Student: The target is the HslV subunit of an ATP-dependent protease from Caldicellulosiruptor bescii: MFHATTIVAVKKGESVAIAGDGQVTFSQNMIMKSTAKKVRKLYNGKVLVGFAGSVADAITLCEKFEEKLEQNSGNLQKSVVELAKEWRQDKVLRRLEALMVVADKDHLFVVSGSGEVVEPDDNIAAIGSGGPYALAAARALLQSTDLSAAEIARKALEIAASICVYTNNNITVLEL

The starting design is a 71-residue minibinder: SNEEMRRRAKRLVASDATPEELVEFLDEVPEITEETKRQLRELARESRSMSKEERDRLIYELKGYIKLLFF

This is the structural model for those sequences.
């Protein structure tokens, strides 16, 4: 019903940044919000999170993730592994139609609605309708420029917004 | 005020609010277009004839959106 659309995260050297557009749609074809904040800092500003997909499911996933993060004293890898285990065992969680990108200074993970956890080989994660466009743009910029992680993430979303009708240019960037 | 709206949102999310009550709250949000508000009001009316499962899913969806806006 309510869908959040595009997130990209980039890890470059010791820097990590995440960007999200502001668009939320209703019934797949109506713009409900253009300035939604789909990226957040968690755990005293040490962890970045972004989400896409069903808004309600994404919020549920983010709340569960934040609980695991607190229980594990901010250990990102342990938190995502434990969340994935709980997700696969909980019949409510295993029906979630959402994706989440999480990062700290050391790791970048994608957590899917199926309970899968992926650490990308190329330090870029992108999710949502504009995700493939943002991924391609970020990959090219990372390989070919000296831009910061934050600049790459913003520009990648700007490119995705020019292609994806579900992605707008109200971009929020957070970095560590 | 935004702080007053945030307090009301938290109370509604924590409550056994009906779809009609959740939509009534969303009707007061100025950032939502009038076209979307009309569709939400229609959905609230339709919720009266929904099955329990459908109605519970609608409540979950509406609460999630309120959390996105205010939490």
């Amino acid at each position: 019903m309510f869908h959040a659309t595009t997130i990209v995260a980039v890890k470059k050297g010791e820097s990590v940044a995440i960007a999200g557009d502001g668009q939320v749609t209703f019934s797949q074809n109506m713009i409900m919000k253009s300035t939604a904040k789909k990226v957040r800092k968690l755990y005293n500003g040490k962890v970045l999170v972004g989400f896409a997909g069903s808004v309600a499911d994404a919020i549920t996933l983010c709340e569960k993730f934040e609980e695991k993060l607190e229980q594990n004293s901010g250990n990102l890898q342990k938190s995502v592994v434990e969340l994935a285990k709980e997700w696969r065992q909980d019949k409510v969680l295993r029906r979630l139609e959402a994706l989440m990108v999480v990062a700290d200074k050391d790791h970048l993970f994608v957590v899917s609605g199926s309970g899968e956890v992926v650490e990308p080989d190329d330090n870029i994660a992108a999710i949502g309708s504009g995700g493939p466009y943002a991924l391609a743009a970020a990959r090219a910029l990372l390989q070919s420029t000296d831009l910061s992680a934050a600049e790459i993430a913003r520009k990648a979303l700007e490119i995705a917004a020019s292609i994806c009708v579900y992605t707008n240019n109200n971009i929020t960037v957070l970095e560590l | 005020s935004n702080e007053e709206m945030r307090r009301r949102a938290k109370r509604l999310v924590a409550s056994d609010a009906t779809p009609e009550e959740l939509v009534e709250f969303l009707d007061e949000v100025p950032e939502i277009t009038e076209e979307t508000k009309r569709q939400l009001r229609e959905l609230a009316r339709e919720s009266r004839s929904m099955s329990k499962e459908e109605r519970d899913r609608l409540i979950y969806e509406l609460k999630g959106y309120i959390k996105l806006l205010f939490f």

Where do they meet?

Tutor: Binder helices 3 and 4 cover a greasy target patch formed by M1, F2, V24, F26, M30 and M32. Helix 4 also reaches K33, F51 and a target helix carrying V55 through E63. All structures and binding effects here are computed, with nothing measured.

Student: Binder E35, in helix 3, rests on target M30. Does E35->A send predicted binding up, down or flat?

Tutor: Flat, so the parent, our best design so far, stays. Alanine makes no steady contact, suggesting that the glutamate's contributes little.

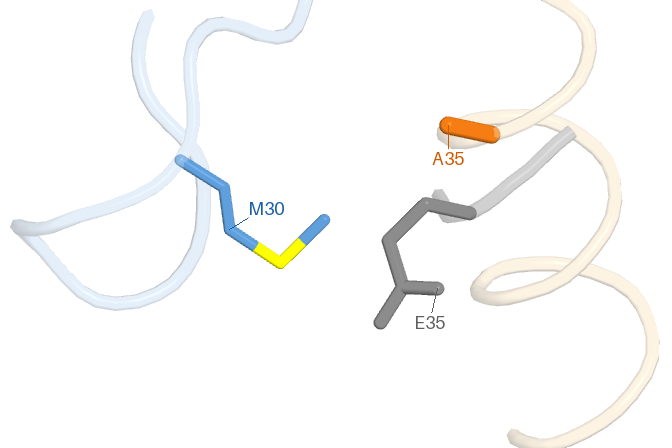
E35->A beside target M30, with the old side chain gray, the new one orange and the target blue. In every panel, a dashed line is a polar contact in that particular model; some don't hold up in repeat predictions, and the text doesn't count them.

Student: L69, in helix 4, lies against target K33. True or false: L69->I boosts predicted affinity.

Tutor: False; it stays level, and the parent stands. Isoleucine keeps that contact, so either shape seems to serve.

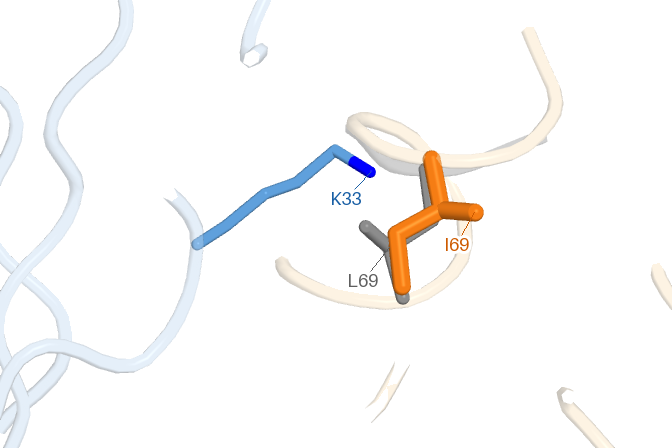
L69->I beside target K33.

Student: Loop residue T33 has no steady contact, while Y65 in helix 4 touches target F2, V24 and M32. With T33->E and Y65->F, is binding predicted to strengthen?

Tutor: Yes, and this becomes the parent. E33 grazes target I31, and F65 keeps all three partners. Shedding a hydroxyl may suit those nonpolar neighbours, but either edit could be responsible.

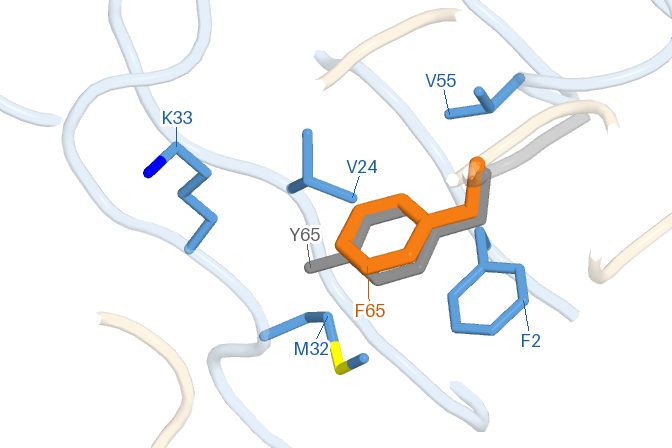
Y65->F among target F2, V24 and M32.

Student: In helix 4, L58 touches target M1, and Y60 sits on target A56, hydrogen bonding to its backbone, D57 and T60. Evaluate L58->F with Y60->F: better, worse or equivalent?

Tutor: A worse predicted binder. The rings touch M1 and A56 respectively, but position 60 loses every hydrogen bond. That is the likely cost, though extra bulk at 58 may contribute.

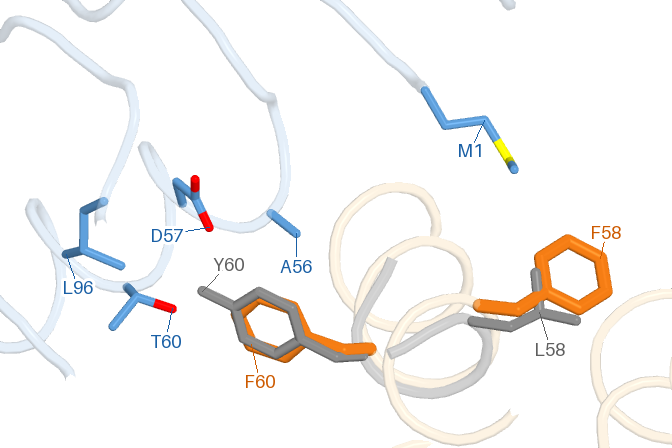
Y60->F and L58->F near target M1, A56, D57 and T60.

Student: L40 in helix 3 touches target F2, F26 and M32; E61 in helix 4 touches M1 and F2. Up, down or flat for L40->F with E61->A?

Tutor: Down, in the prediction. A61 keeps both partners, but F40 loses F26, and binder I32 slips off target M32. The ring may fit poorly, although the edits cannot be separated.

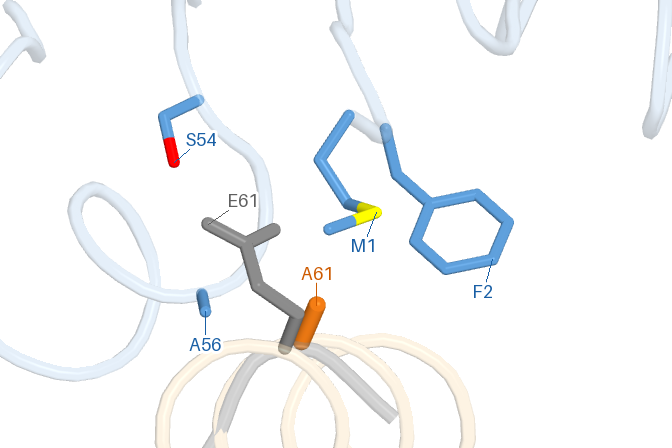
E61->A near target M1 and F2.

Student: Loop residue E31 only brushes target M32 and K33. True or false: E31->D raises predicted affinity.

Tutor: True, and it joins the parent. Aspartate forms a salt bridge with target K33. The shorter side chain plausibly positions the same negative charge better.

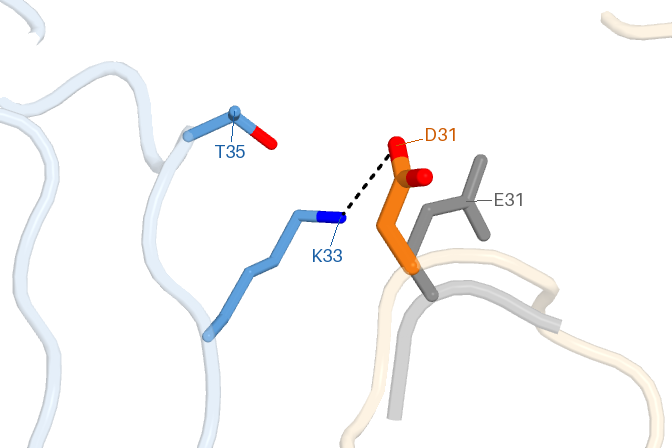
E31->D near target K33 and T35.

Student: L68, in helix 4, nestles against target F51, V55 and I59. Would L68->H strengthen modelled binding?

Tutor: No, it weakens greatly. Histidine keeps V55 and I59 but trades F51 for target A36. A polar ring probably sits badly in this hydrophobic pocket.

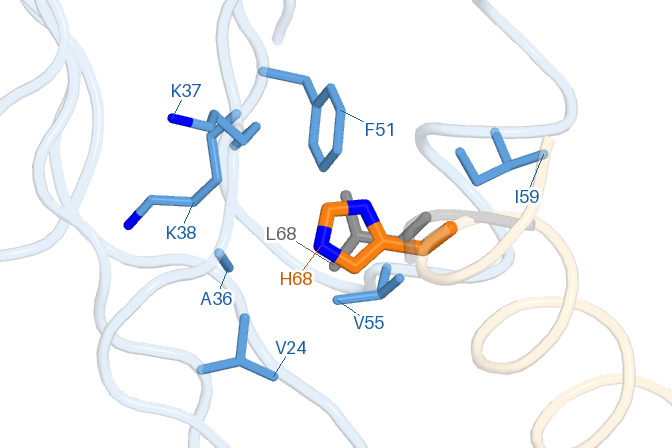
L68->H among target A36, F51, V55 and I59.

Student: Q39, in helix 3, leans on target M30. Is Q39->M predicted to be better, worse or equivalent?

Tutor: Equivalent, so the parent keeps glutamine. Methionine also touches M30, and making that contact greasier apparently adds nothing.

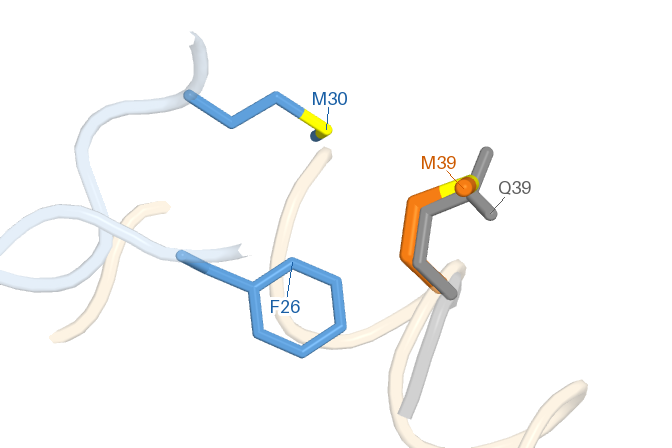
Q39->M near target F26 and M30.

Student: L43 in helix 3 contacts target M1 and F26, and E61 contacts M1 and F2. Up, down or flat for L43->D with E61->I?

Tutor: Predicted binding goes down. D43 hardly reaches F26, I61 keeps only F2, and binder L58 and L62 lose M1 and F2 respectively. A charge beside the greasy patch is a plausible culprit, but isoleucine may share the blame.

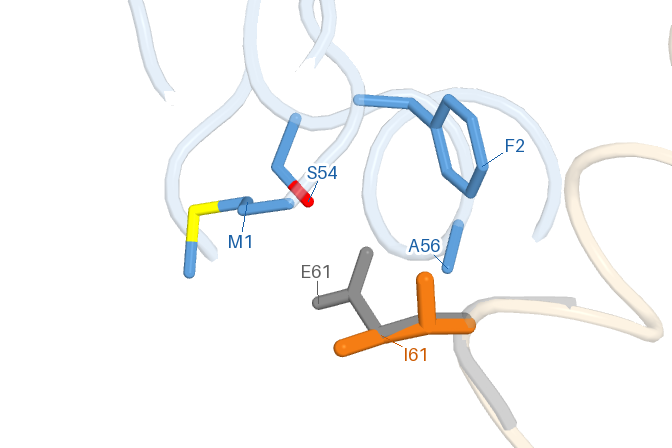
E61->I near target M1 and F2.

Student: E35 now just grazes target M30. K67, in helix 4, lies on target I59 and forms a salt bridge with E63. True or false: E35->H with K67->L boosts predicted affinity.

Tutor: False; it falls. H35 brushes target I31, and L67 keeps only I59. Since position 35 tolerates alanine, I suspect the lost charge pair, without clearing histidine.

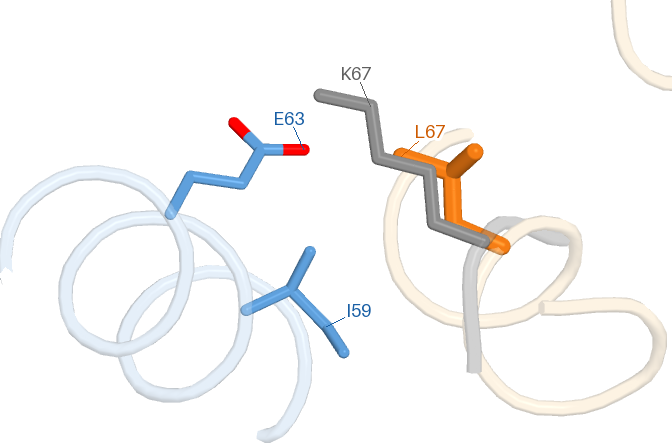
K67->L beside target I59 and E63.

Student: With E35 grazing target M30 and F65 on F2, V24 and M32, would E35->D plus F65->Y strengthen predicted binding?

Tutor: No, it weakens. Both positions keep their partners, while binder E33 loses target I31. This fits a hydroxyl being unwelcome at 65, though again a second edit comes along.

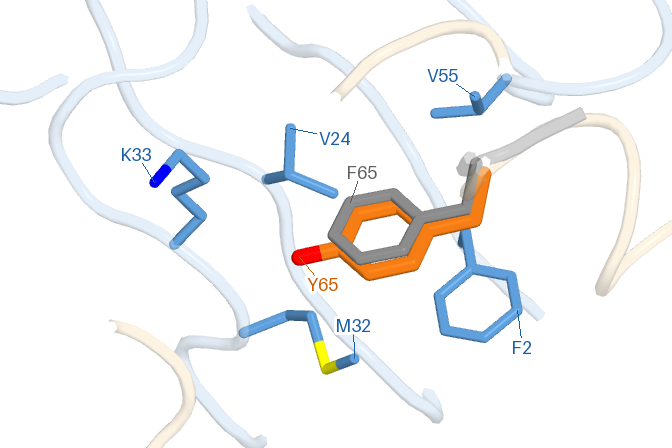
F65->Y among target F2, V24 and M32.

Student: D31 pairs with target K33, and F65 has those same three partners. Evaluate D31->Y with F65->W.

Tutor: A far worse binder, by prediction. Y31 touches K33 without a salt bridge. W65 keeps its partners and adds K33, while binder T36 loses its hold on target F26 and I31. Lost charge pairing and crowding could both matter.

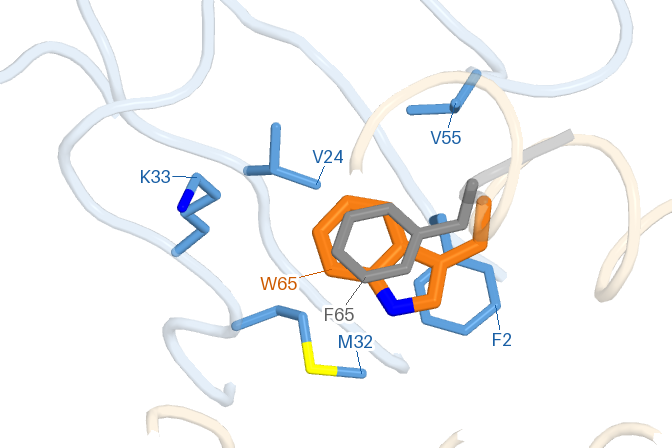
F65->W among target F2, V24, M32 and K33.

Student: Binder E33 rests on target I31, and Y60 bonds to target A56, D57 and T60. Up, down or flat for E33->Q with Y60->R?

Tutor: Sharply down, as modelled. Q33 scarcely reaches I31. Arginine touches A56, bonds to T60 and forms a salt bridge with D57, but loses the backbone hydrogen bond. Charge pairing may be a poor substitute for tyrosine's fit, though the edit at 33 could also hurt.

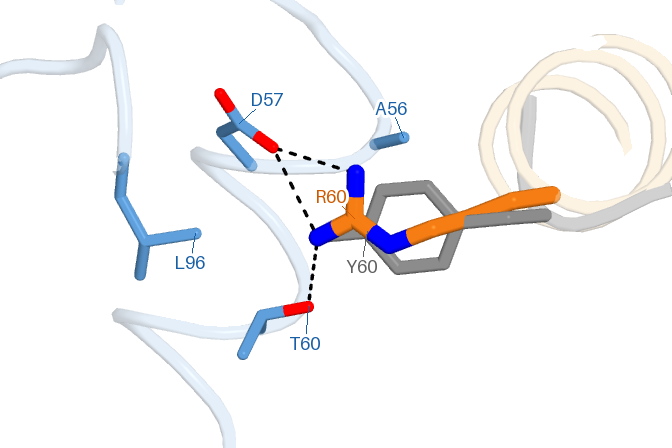
Y60->R near target A56, D57 and T60.

Student: Binder T36, in helix 3, touches target F26 and M32 and hydrogen bonds to the backbone of I31. True or false: T36->A improves predicted affinity.

Tutor: True, and this is the new parent. Alanine gives up that bond and F26 but sits against M30 and M32, while binder E33 gains target M32. A smaller side chain may let the surfaces settle together.

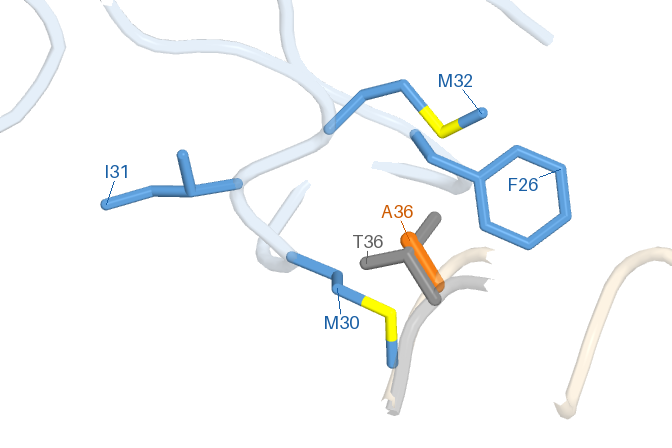
T36->A near target F26, M30, I31 and M32.

Student: Binder I32, in the loop, touches target M32. Would I32->Q strengthen predicted binding?

Tutor: No, it stays about the same, and the parent stands. Glutamine keeps M32. The backbones of binder P30 and D31 gain hydrogen bonds to target K33, perhaps offset by E33 losing M32 and E61 losing F2.

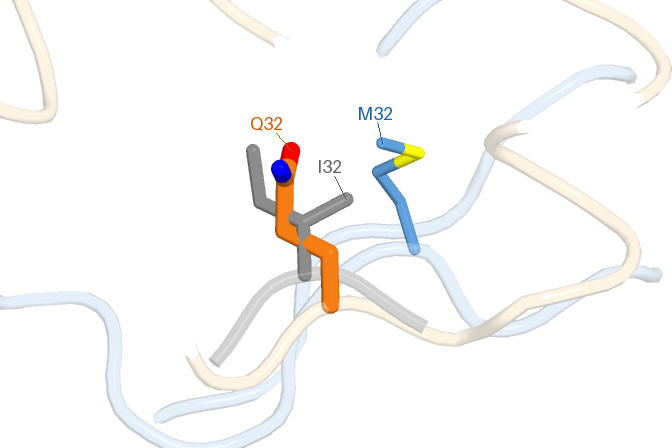
I32->Q beside target M32.

Student: Y60 lies on target A56 and D57, with its three hydrogen bonds. Evaluate Y60->M alone.

Tutor: A far worse predicted binder. Methionine only skims A56 and D57 and makes none of those bonds. This isolates position 60, and together with phenylalanine and arginine suggests that ring and hydroxyl work as a unit.

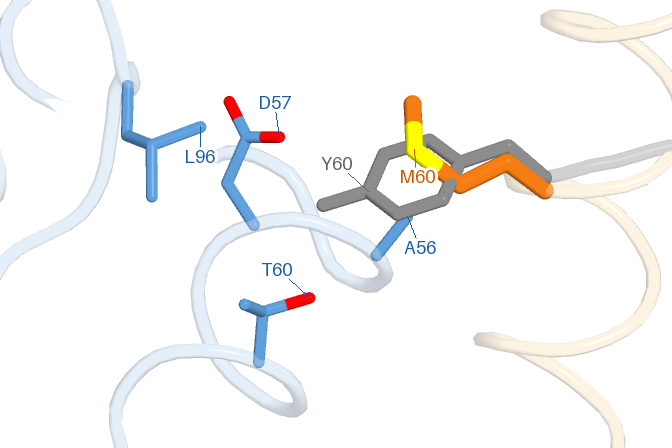
Y60->M near target A56, D57 and T60.

Student: E35 rests on target M30, and F65 on F2, V24 and M32. Up, down or flat for E35->K with F65->H?

Tutor: Down, in the prediction. Both keep their partners, and D31 regains a salt bridge with target K33 that the parent lacks, so contacts don't explain it. Histidine may be too polar for the patch, or the charge reversal at 35 may cost something.

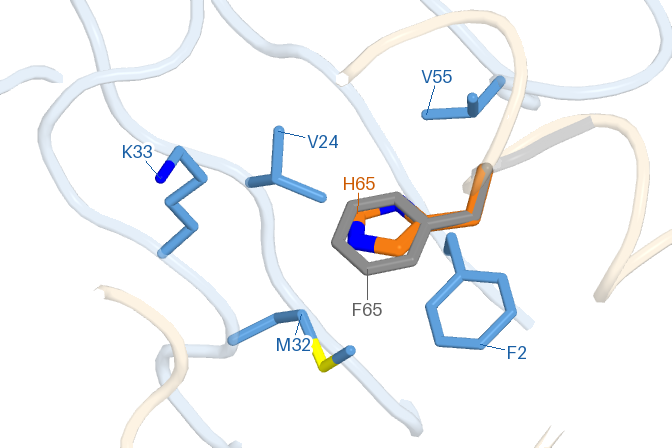
F65->H among target F2, V24 and M32.

Student: Which design is best overall?

Tutor: The one carrying E31->D, T33->E, T36->A and Y65->F, predicted to bind far better than the start, with a confidently modelled interface: SNEEMRRRAKRLVASDATPEELVEFLDEVPDIEEEAKRQLRELARESRSMSKEERDRLIYELKGFIKLLFF

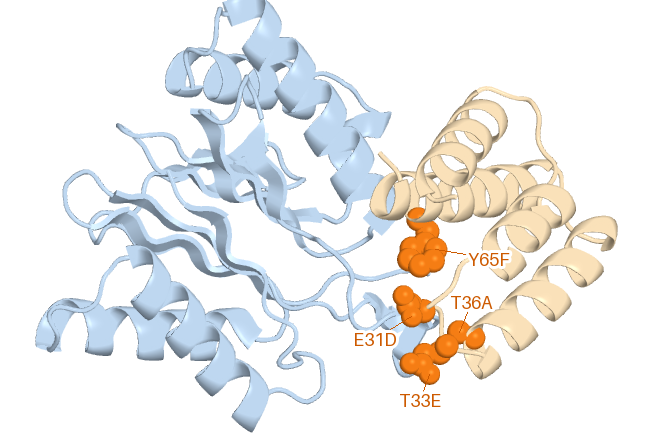
The final complex, with the target pale blue, the binder pale orange and changed side chains as orange spheres.

Student: So what does this target want?

Tutor: The predictions favor two anchors on binder helix 4, each supported by a single edit: tyrosine at 60, hydrogen bonding to target A56, D57 and T60, and nonpolar leucine at 68, against F51, V55 and I59. They also favor small alanine at 36, against the target's methionines, and aspartate at 31, although its salt bridge is absent from the final model.

Paired edits point less firmly to phenylalanine at 65, leucines at 40 and 43, glutamates at 33 and 61, and lysine at 67 facing target E63. Binder positions 32, 35, 39 and 69 each tolerate the one substitution made alone. The predictions argue against replacing Y60, putting polar groups in the hydrophobic pockets, or enlarging the side chains that cover target F2 and M32.